Mutations in a minibinder designed against conjugal transfer protein TraJ

Target, TraJ from Pedobacter (possibly a single domain of the protein): MAKRKEGGHRANLVRCYLNDNEYRRFLAFAQALNMNLSDLIRREIIYSGLIESDPGKLLVLFGTIGSELGAIRKLLGEIRGGPGPPPAPDESSLQRLENSINAFQASQDSLLGQIRSIMQRLDIKSKPV

Starting binder, a 67-residue minibinder: SKSAQELSVEALTIARKLVRKAVDKDPETRAEILDLIEEVIAEMGEGPSEEDLEKMIAALERLLKKI

The site on TraJ comprised a helical stretch from Leu69 to Arg80, a proline-rich loop including Pro86 to Asp90, and a further helical stretch from Glu91 to Arg116. All target residues named below are numbered 69 or higher, beyond the binder's last position. Structures and binding changes alike came from a model's assessment of each variant, and nothing was measured. Each step mutated the best design so far, termed the parent, and was compared with it. The starting binder could not be placed on the target with confidence.

Step 1. Val23Lys, in the binder's first helix, was predicted to improve binding. The variant adopted a defined pose, in which Lys23 lay against target Glu91, Leu94 and Gln95, hydrogen-bonded to Gln95 and formed a salt bridge with Glu98. Lysine plausibly suited this surface because its hydrocarbon stem could cover the leucine while its charged tip reached polar and acidic neighbours, which valine could not do. This variant became the parent.

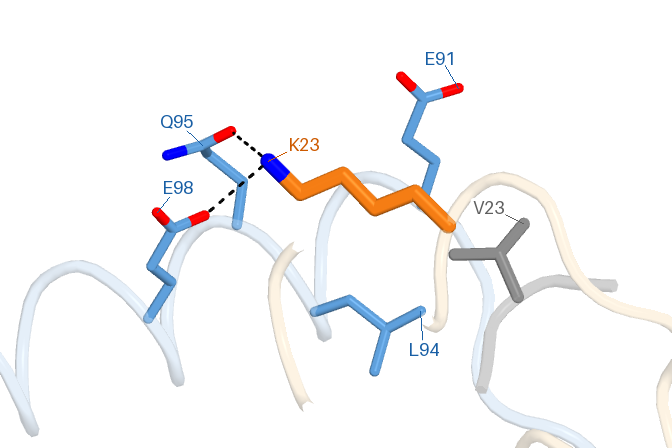
Val23Lys with target Glu91, Leu94, Gln95 and Glu98, showing the old side chain in gray, the new one in orange and the target's residues in blue. Here and below, any dashes link polar atoms that lie close in one sampled model; the discussion ignores those that don't recur across predictions.

Step 2. With Leu12Asp, also in the first helix, predicted binding was much weaker. Leu12 had rested on target Phe104 and Gln105, whereas the variant had no reliable pose. A short, charged side chain was probably a poor partner for the phenylalanine ring, since it offered little nonpolar surface and would be costly to remove from water. Leucine was retained.

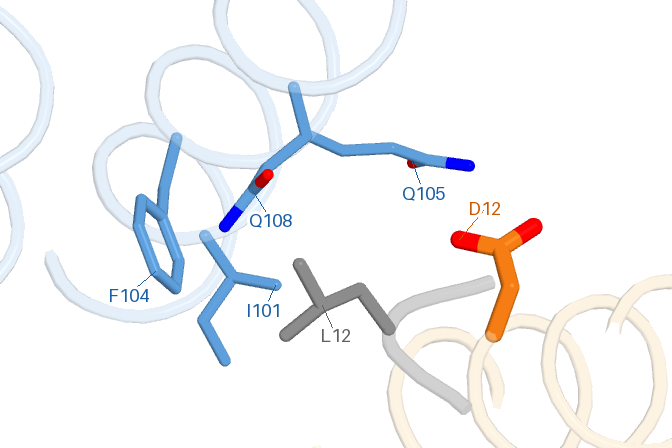
Leu12Asp, superimposed on the parent's pose, with target Ile101, Phe104, Gln105 and Gln108.

Step 3. Leu12Glu was predicted to bind far worse than the parent. The leucine's contacts with target Phe104 and Gln105 again gave way to an uncertain placement of the binder. Glutamate's extra methylene did not rescue the interface, suggesting that the difficulty lay more in charge than in reach. The mutation was discarded.

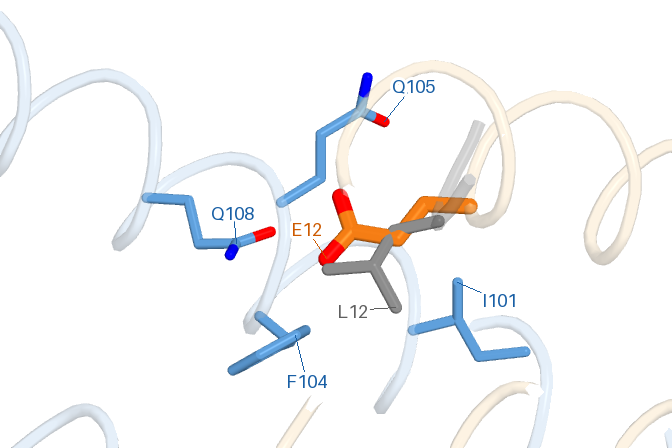
Leu12Glu with target Ile101, Phe104, Gln105 and Gln108.

Step 4. Glu6Lys, near the start of the first helix, was expected to reduce affinity. Glu6 had lain against target Leu112 and formed a salt bridge with Arg116; with lysine there, no dependable pose emerged. Reversing the charge presumably turned an attraction to the arginine into a repulsion, and the parent kept Glu6.

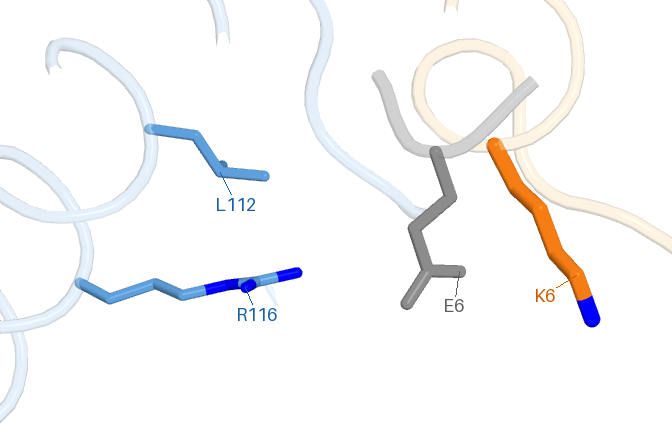
Glu6Lys with target Leu112 and Arg116.

Step 5. Ala31Ser, in the binder's second helix, left predicted binding essentially unchanged. Both alanine and serine only grazed target Arg80, so the added hydroxyl appeared to have little to gain or disturb. The mutation was not carried forward.

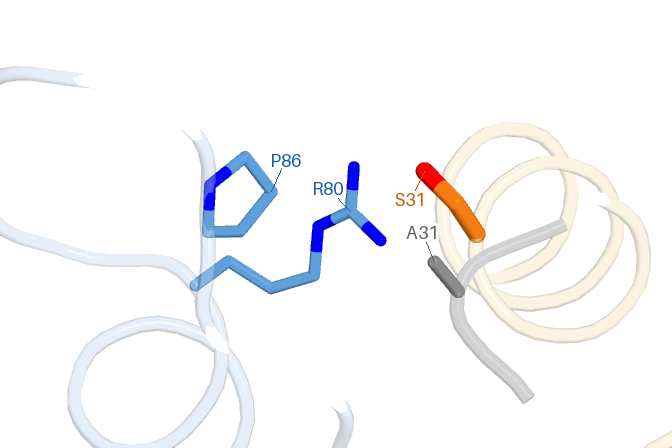
Ala31Ser with target Arg80 and Pro86.

Step 6. Ala42Leu, further along the second helix, was predicted to impair binding. The backbone of Ala42 had hydrogen-bonded to target Arg73, while Leu42 made only marginal contact with that residue. Binder Arg16 gained contact with target Ile101, but binder Arg30 lost its hydrogen bond to the Pro89 backbone and its packing against Leu94. The larger side chain may have obstructed the approach of Arg73 and unsettled the helix's fit. Alanine stayed.

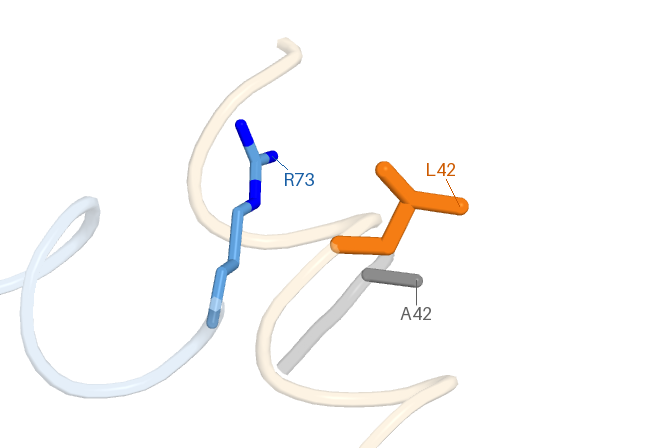
Ala42Leu with target Arg73.

Step 7. Asp35Asn, in the second helix, was expected to enhance affinity. Asp35 had formed a salt bridge with target Arg80, whereas Asn35 merely brushed Arg80 and Pro86. The neighbouring binder residue, Leu34, came into contact with target Ile79. Giving up the salt bridge may have let the helix settle against this nonpolar residue, although the contacts did not fully explain the gain. Asn35 joined Lys23 in the new parent.

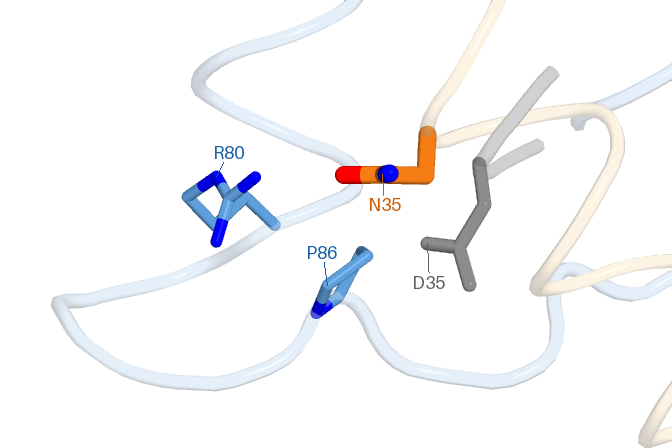
Asp35Asn with target Arg80 and Pro86.

Step 8. Leu34Tyr, in the second helix, was predicted to bind much better. Leucine had touched target Ile79 and Pro89. Tyrosine kept those contacts, extended to Leu76, Arg80, Pro86 and Pro87, and hydrogen-bonded to the Leu76 backbone. Nearby, binder Ala31 came to rest on target Pro86 and Ala88, and binder Arg30 moved its packing from Pro89 to Ala88, while binder Glu38 lost contact with Leu76.

Aromatic rings pack well against prolines, and tyrosine probably filled the space between the target's helix and loop more completely, with its hydroxyl available to anchor it. The variant, carrying Lys23, Tyr34 and Asn35, became the parent.

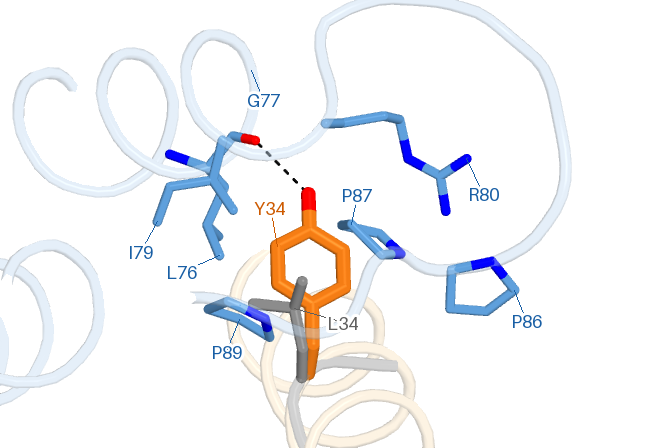
Leu34Tyr with target Leu76, Gly77, Ile79, Arg80, Pro86, Pro87 and Pro89.

Step 9. Lys25Ala, in the loop between the binder's first and second helices, made no appreciable difference to predicted binding. Neither side chain engaged the target consistently, which likely accounted for the tolerance. Binder Arg30 regained contact with target Pro89 without evident benefit, and the parent was kept.

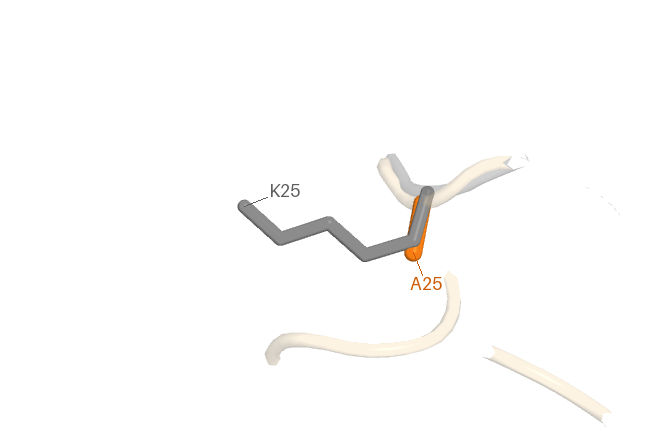
Lys25Ala, with no target residue near enough to be drawn.

Step 10. Arg16Lys, in the middle of the first helix, was expected to reduce affinity sharply. Arg16 had lain along target Glu98 and Asn102 and hydrogen-bonded to Gln105. Lys16 instead rested on Ile101 and hydrogen-bonded to Asn102 and Gln105, and the pose shifted. New contacts arose between binder Leu12 and target Ile101, Lys23 and Glu91, and Asn35 and Arg80, but binder Gln5 lost its hydrogen bonds to Gln108 and binder Val9 no longer touched that residue.

The charge was conserved, so arginine's length and broad guanidinium group were probably what held the helix in register. Arg16 was retained.

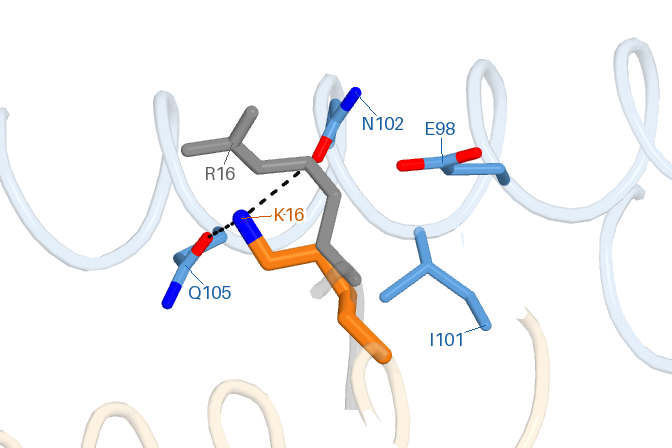
Arg16Lys with target Glu98, Ile101, Asn102 and Gln105.

Step 11. For Ile41Phe, in the second helix, predicted affinity was about that of the parent. Isoleucine had packed against target Ile72 and Leu76. Phenylalanine additionally reached Leu69, Ile101 and Phe104, and binder Ile37 gained contact with Leu76. This hydrophobic patch accepted either side chain, but the contacts did not reveal why wider coverage brought no advantage. The mutation was not adopted.

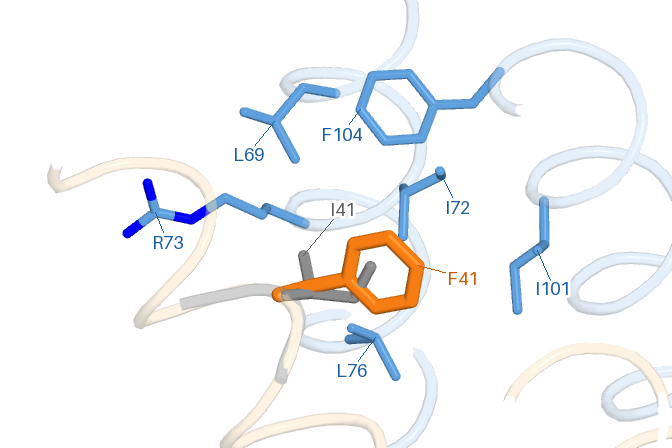
Ile41Phe with target Leu69, Ile72, Arg73, Leu76, Ile101 and Phe104.

Step 12. Glu38Asp, in the second helix, was predicted to impair binding severely. Glu38 had formed a salt bridge with target Arg80; Asp38 paired with both Arg73 and Arg80, but in a shifted pose. Binder Arg16 gained contacts with target Ile101 and Asn102, and binder Lys23 paired with Glu91. Against this, binder Gln5 lost its hydrogen bonds to Gln108, and binder Val19 separated from Leu94. The shorter acid may have reached its partners only by displacing the binder, at a cost that the added salt bridge did not repay. The parent kept Glu38.

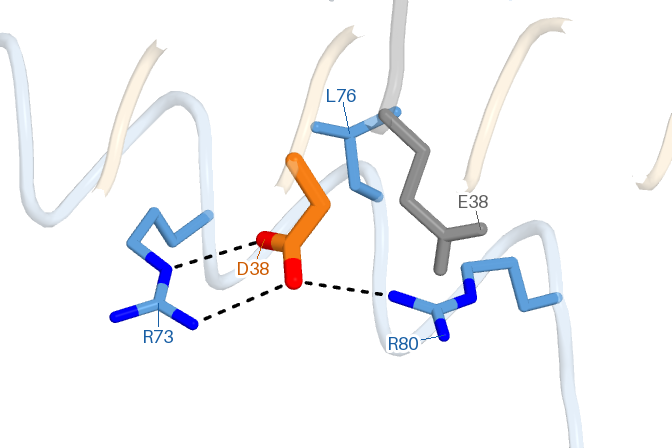
Glu38Asp with target Arg73, Leu76 and Arg80.

Step 13. Predicted binding with Tyr34Asp was far weaker. The tyrosine's hydrogen bond to the target's Leu76 backbone was lost, along with its packing against Leu76, Ile79, Arg80 and the loop prolines. The binder took up a different pose, with Asp34 against target Leu97. Considered alongside the leucine and tyrosine results, this suggested that the pocket needed nonpolar bulk, which a small carboxylate could not supply. Tyr34 remained.

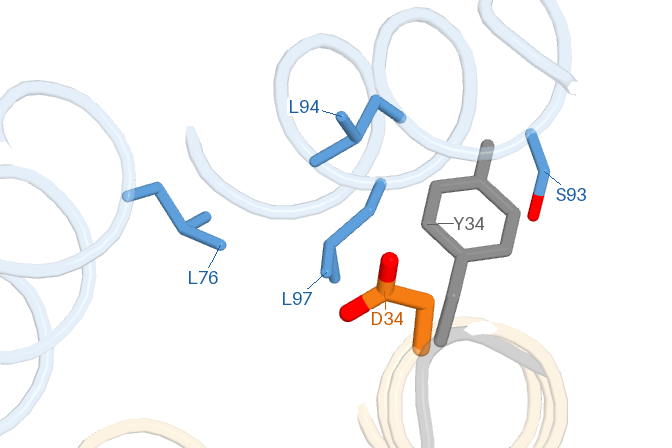
Tyr34Asp, with the parent binder superimposed on the variant's pose, beside target Leu76, Ser93, Leu94 and Leu97.

Step 14. Leu12Arg was predicted to bind much worse. In this parent, Leu12 contacted target Phe104, Gln105 and Gln108, and its replacement left the binder's position unresolved. A positive side chain thus behaved like the negative ones in steps 2 and 3, consistent with a need for uncharged, hydrophobic packing beside Phe104. The mutation was discarded.

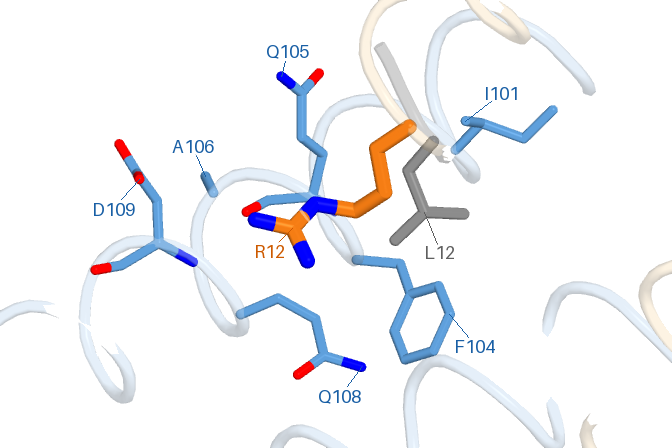
Leu12Arg, superimposed on the parent's pose, with target Ile101, Phe104, Gln105, Ala106, Gln108 and Asp109.

Step 15. Asn35Trp was expected to lower affinity. Asn35 by now rested on target Pro86, and tryptophan did the same without finding other partners. Binder Arg16 gained a hydrogen bond to target Asn102, but binder Tyr34 lost its contact with Arg80. The bulky indole may have disturbed the tyrosine's pocket; since asparagine had also been favored over aspartate, a compact, neutral residue seemed to fit best here. Asn35 was retained.

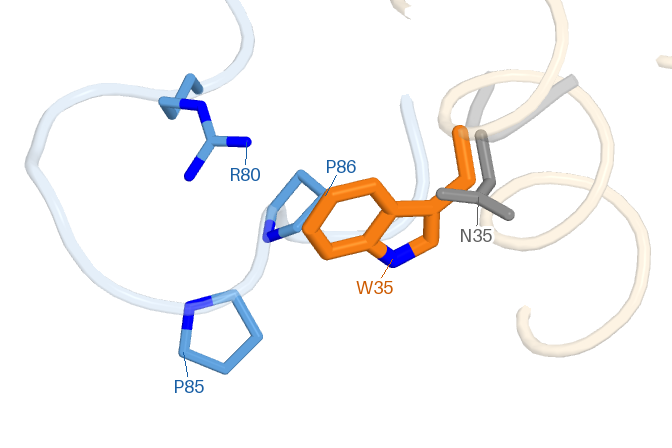
Asn35Trp with target Arg80, Pro85 and Pro86.

Step 16. With Lys23Gln, predicted binding weakened greatly. Glutamine still touched target Leu94 but lacked the lysine's salt bridge with Glu98, hydrogen bond to Gln95 and packing against Glu91 and Gln95. Binder Arg16, Arg20 and Arg30 formed new polar contacts with target Asn102, Glu91 and the Pro86 backbone, respectively, while binder Gln5 lost its bonds to Gln108 and binder Leu12 lost contact with Gln105. Both valine and glutamine had fared worse than lysine, pointing to the value of a long, positive side chain here. Lys23 stayed.

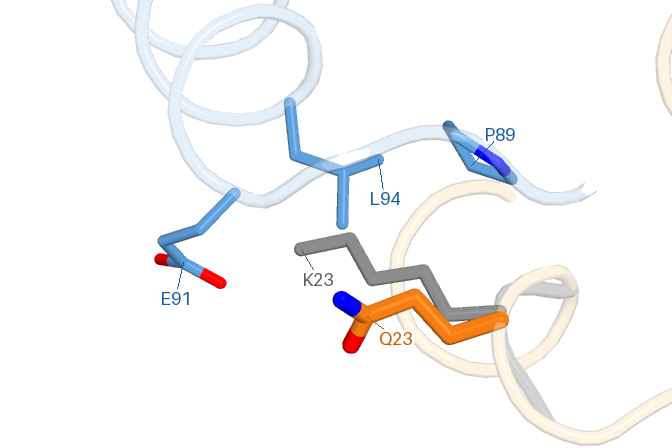
Lys23Gln, with the parent binder superimposed on the variant's pose, beside target Pro89, Glu91 and Leu94.

Step 17. Ser8Asn, in the first helix, was predicted to bind about as well as the parent. Serine had no persistent target contact, whereas asparagine hydrogen-bonded to target Gln108. Such a bond may largely have replaced bonds to water, giving little net gain. The mutation was not carried forward.

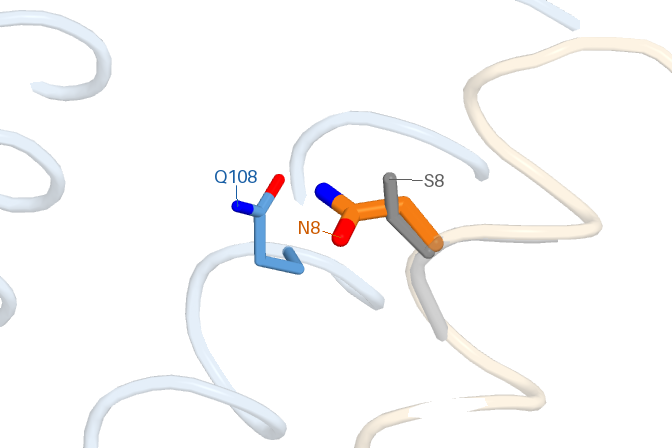
Ser8Asn with target Gln108.

Step 18. Thr13Ile, in the first helix, was expected to reduce affinity markedly. Thr13 had hydrogen-bonded to target Gln105, but isoleucine made no lasting contact, and the pose shifted. Binder Gln5 exchanged its hydrogen bonds to target Gln108 for simple packing, and binder Leu12 lost Gln105. Binder Ser8 gained contact with Phe104, and binder Lys23 paired with Glu91. The threonine hydroxyl, which isoleucine lacks, probably helped to position the helix. Thr13 was retained.

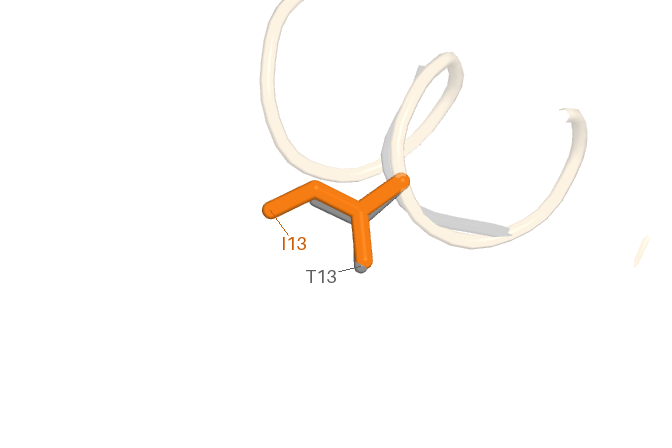
Thr13Ile, with the parent binder superimposed on the variant's pose and no target residue near enough to be drawn.

The best design overall was that of step 8, combining Val23Lys, Asp35Asn and Leu34Tyr. Its interface was modelled with confidence, and it was predicted to bind far better than the starting binder.

Final binder: SKSAQELSVEALTIARKLVRKAKDKDPETRAEIYNLIEEVIAEMGEGPSEEDLEKMIAALERLLKKI

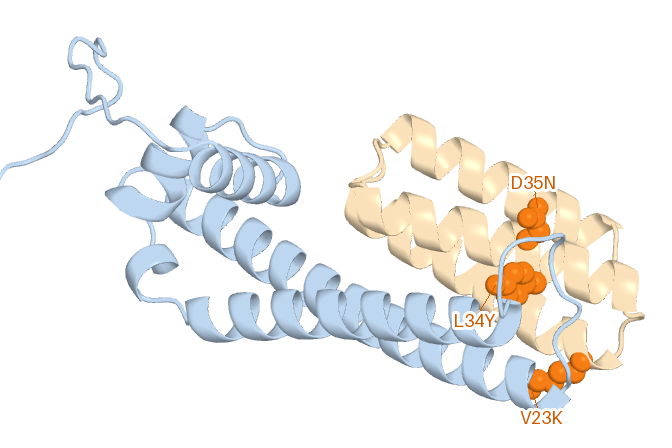
The final complex, with the target in pale blue, the binder in pale orange and the side chains that differ from the start as orange spheres.

Along the binder's first helix, the predictions favored side chains matched to the alternating polar and nonpolar surface of TraJ. These were an acid at position 6 facing target Arg116, hydrophobic leucine at 12 against Phe104, threonine at 13 and arginine at 16 bonding to Gln105, and lysine at 23 reaching Gln95 and Glu98. Binder Gln5 was never mutated, but its hydrogen bonds to target Gln108 disappeared in several variants with much weaker predicted binding, suggesting that they marked a well-seated helix.

On the second helix, the predictions favored tyrosine at position 34 in the pocket between target Leu76 and the proline-rich loop, compact and neutral asparagine at 35, and glutamate at 38 to reach Arg80. Position 41 accepted either hydrophobic residue tried, and alanine was preferred at 42 beside target Arg73. The substitutions at 8, 25 and 31 made little difference.

The predictions disfavored charge of either sign at binder position 12, charge reversal at 6, a neutral residue at 23, a small acid at 34, loss of the hydroxyl at 13 and added bulk at 35 or 42. Even shortening a side chain while keeping its charge was costly at 16 and 38. An additional hydrogen bond or salt bridge was not enough by itself to improve predicted binding, and apparently could not compensate for shifting the binder out of its pose.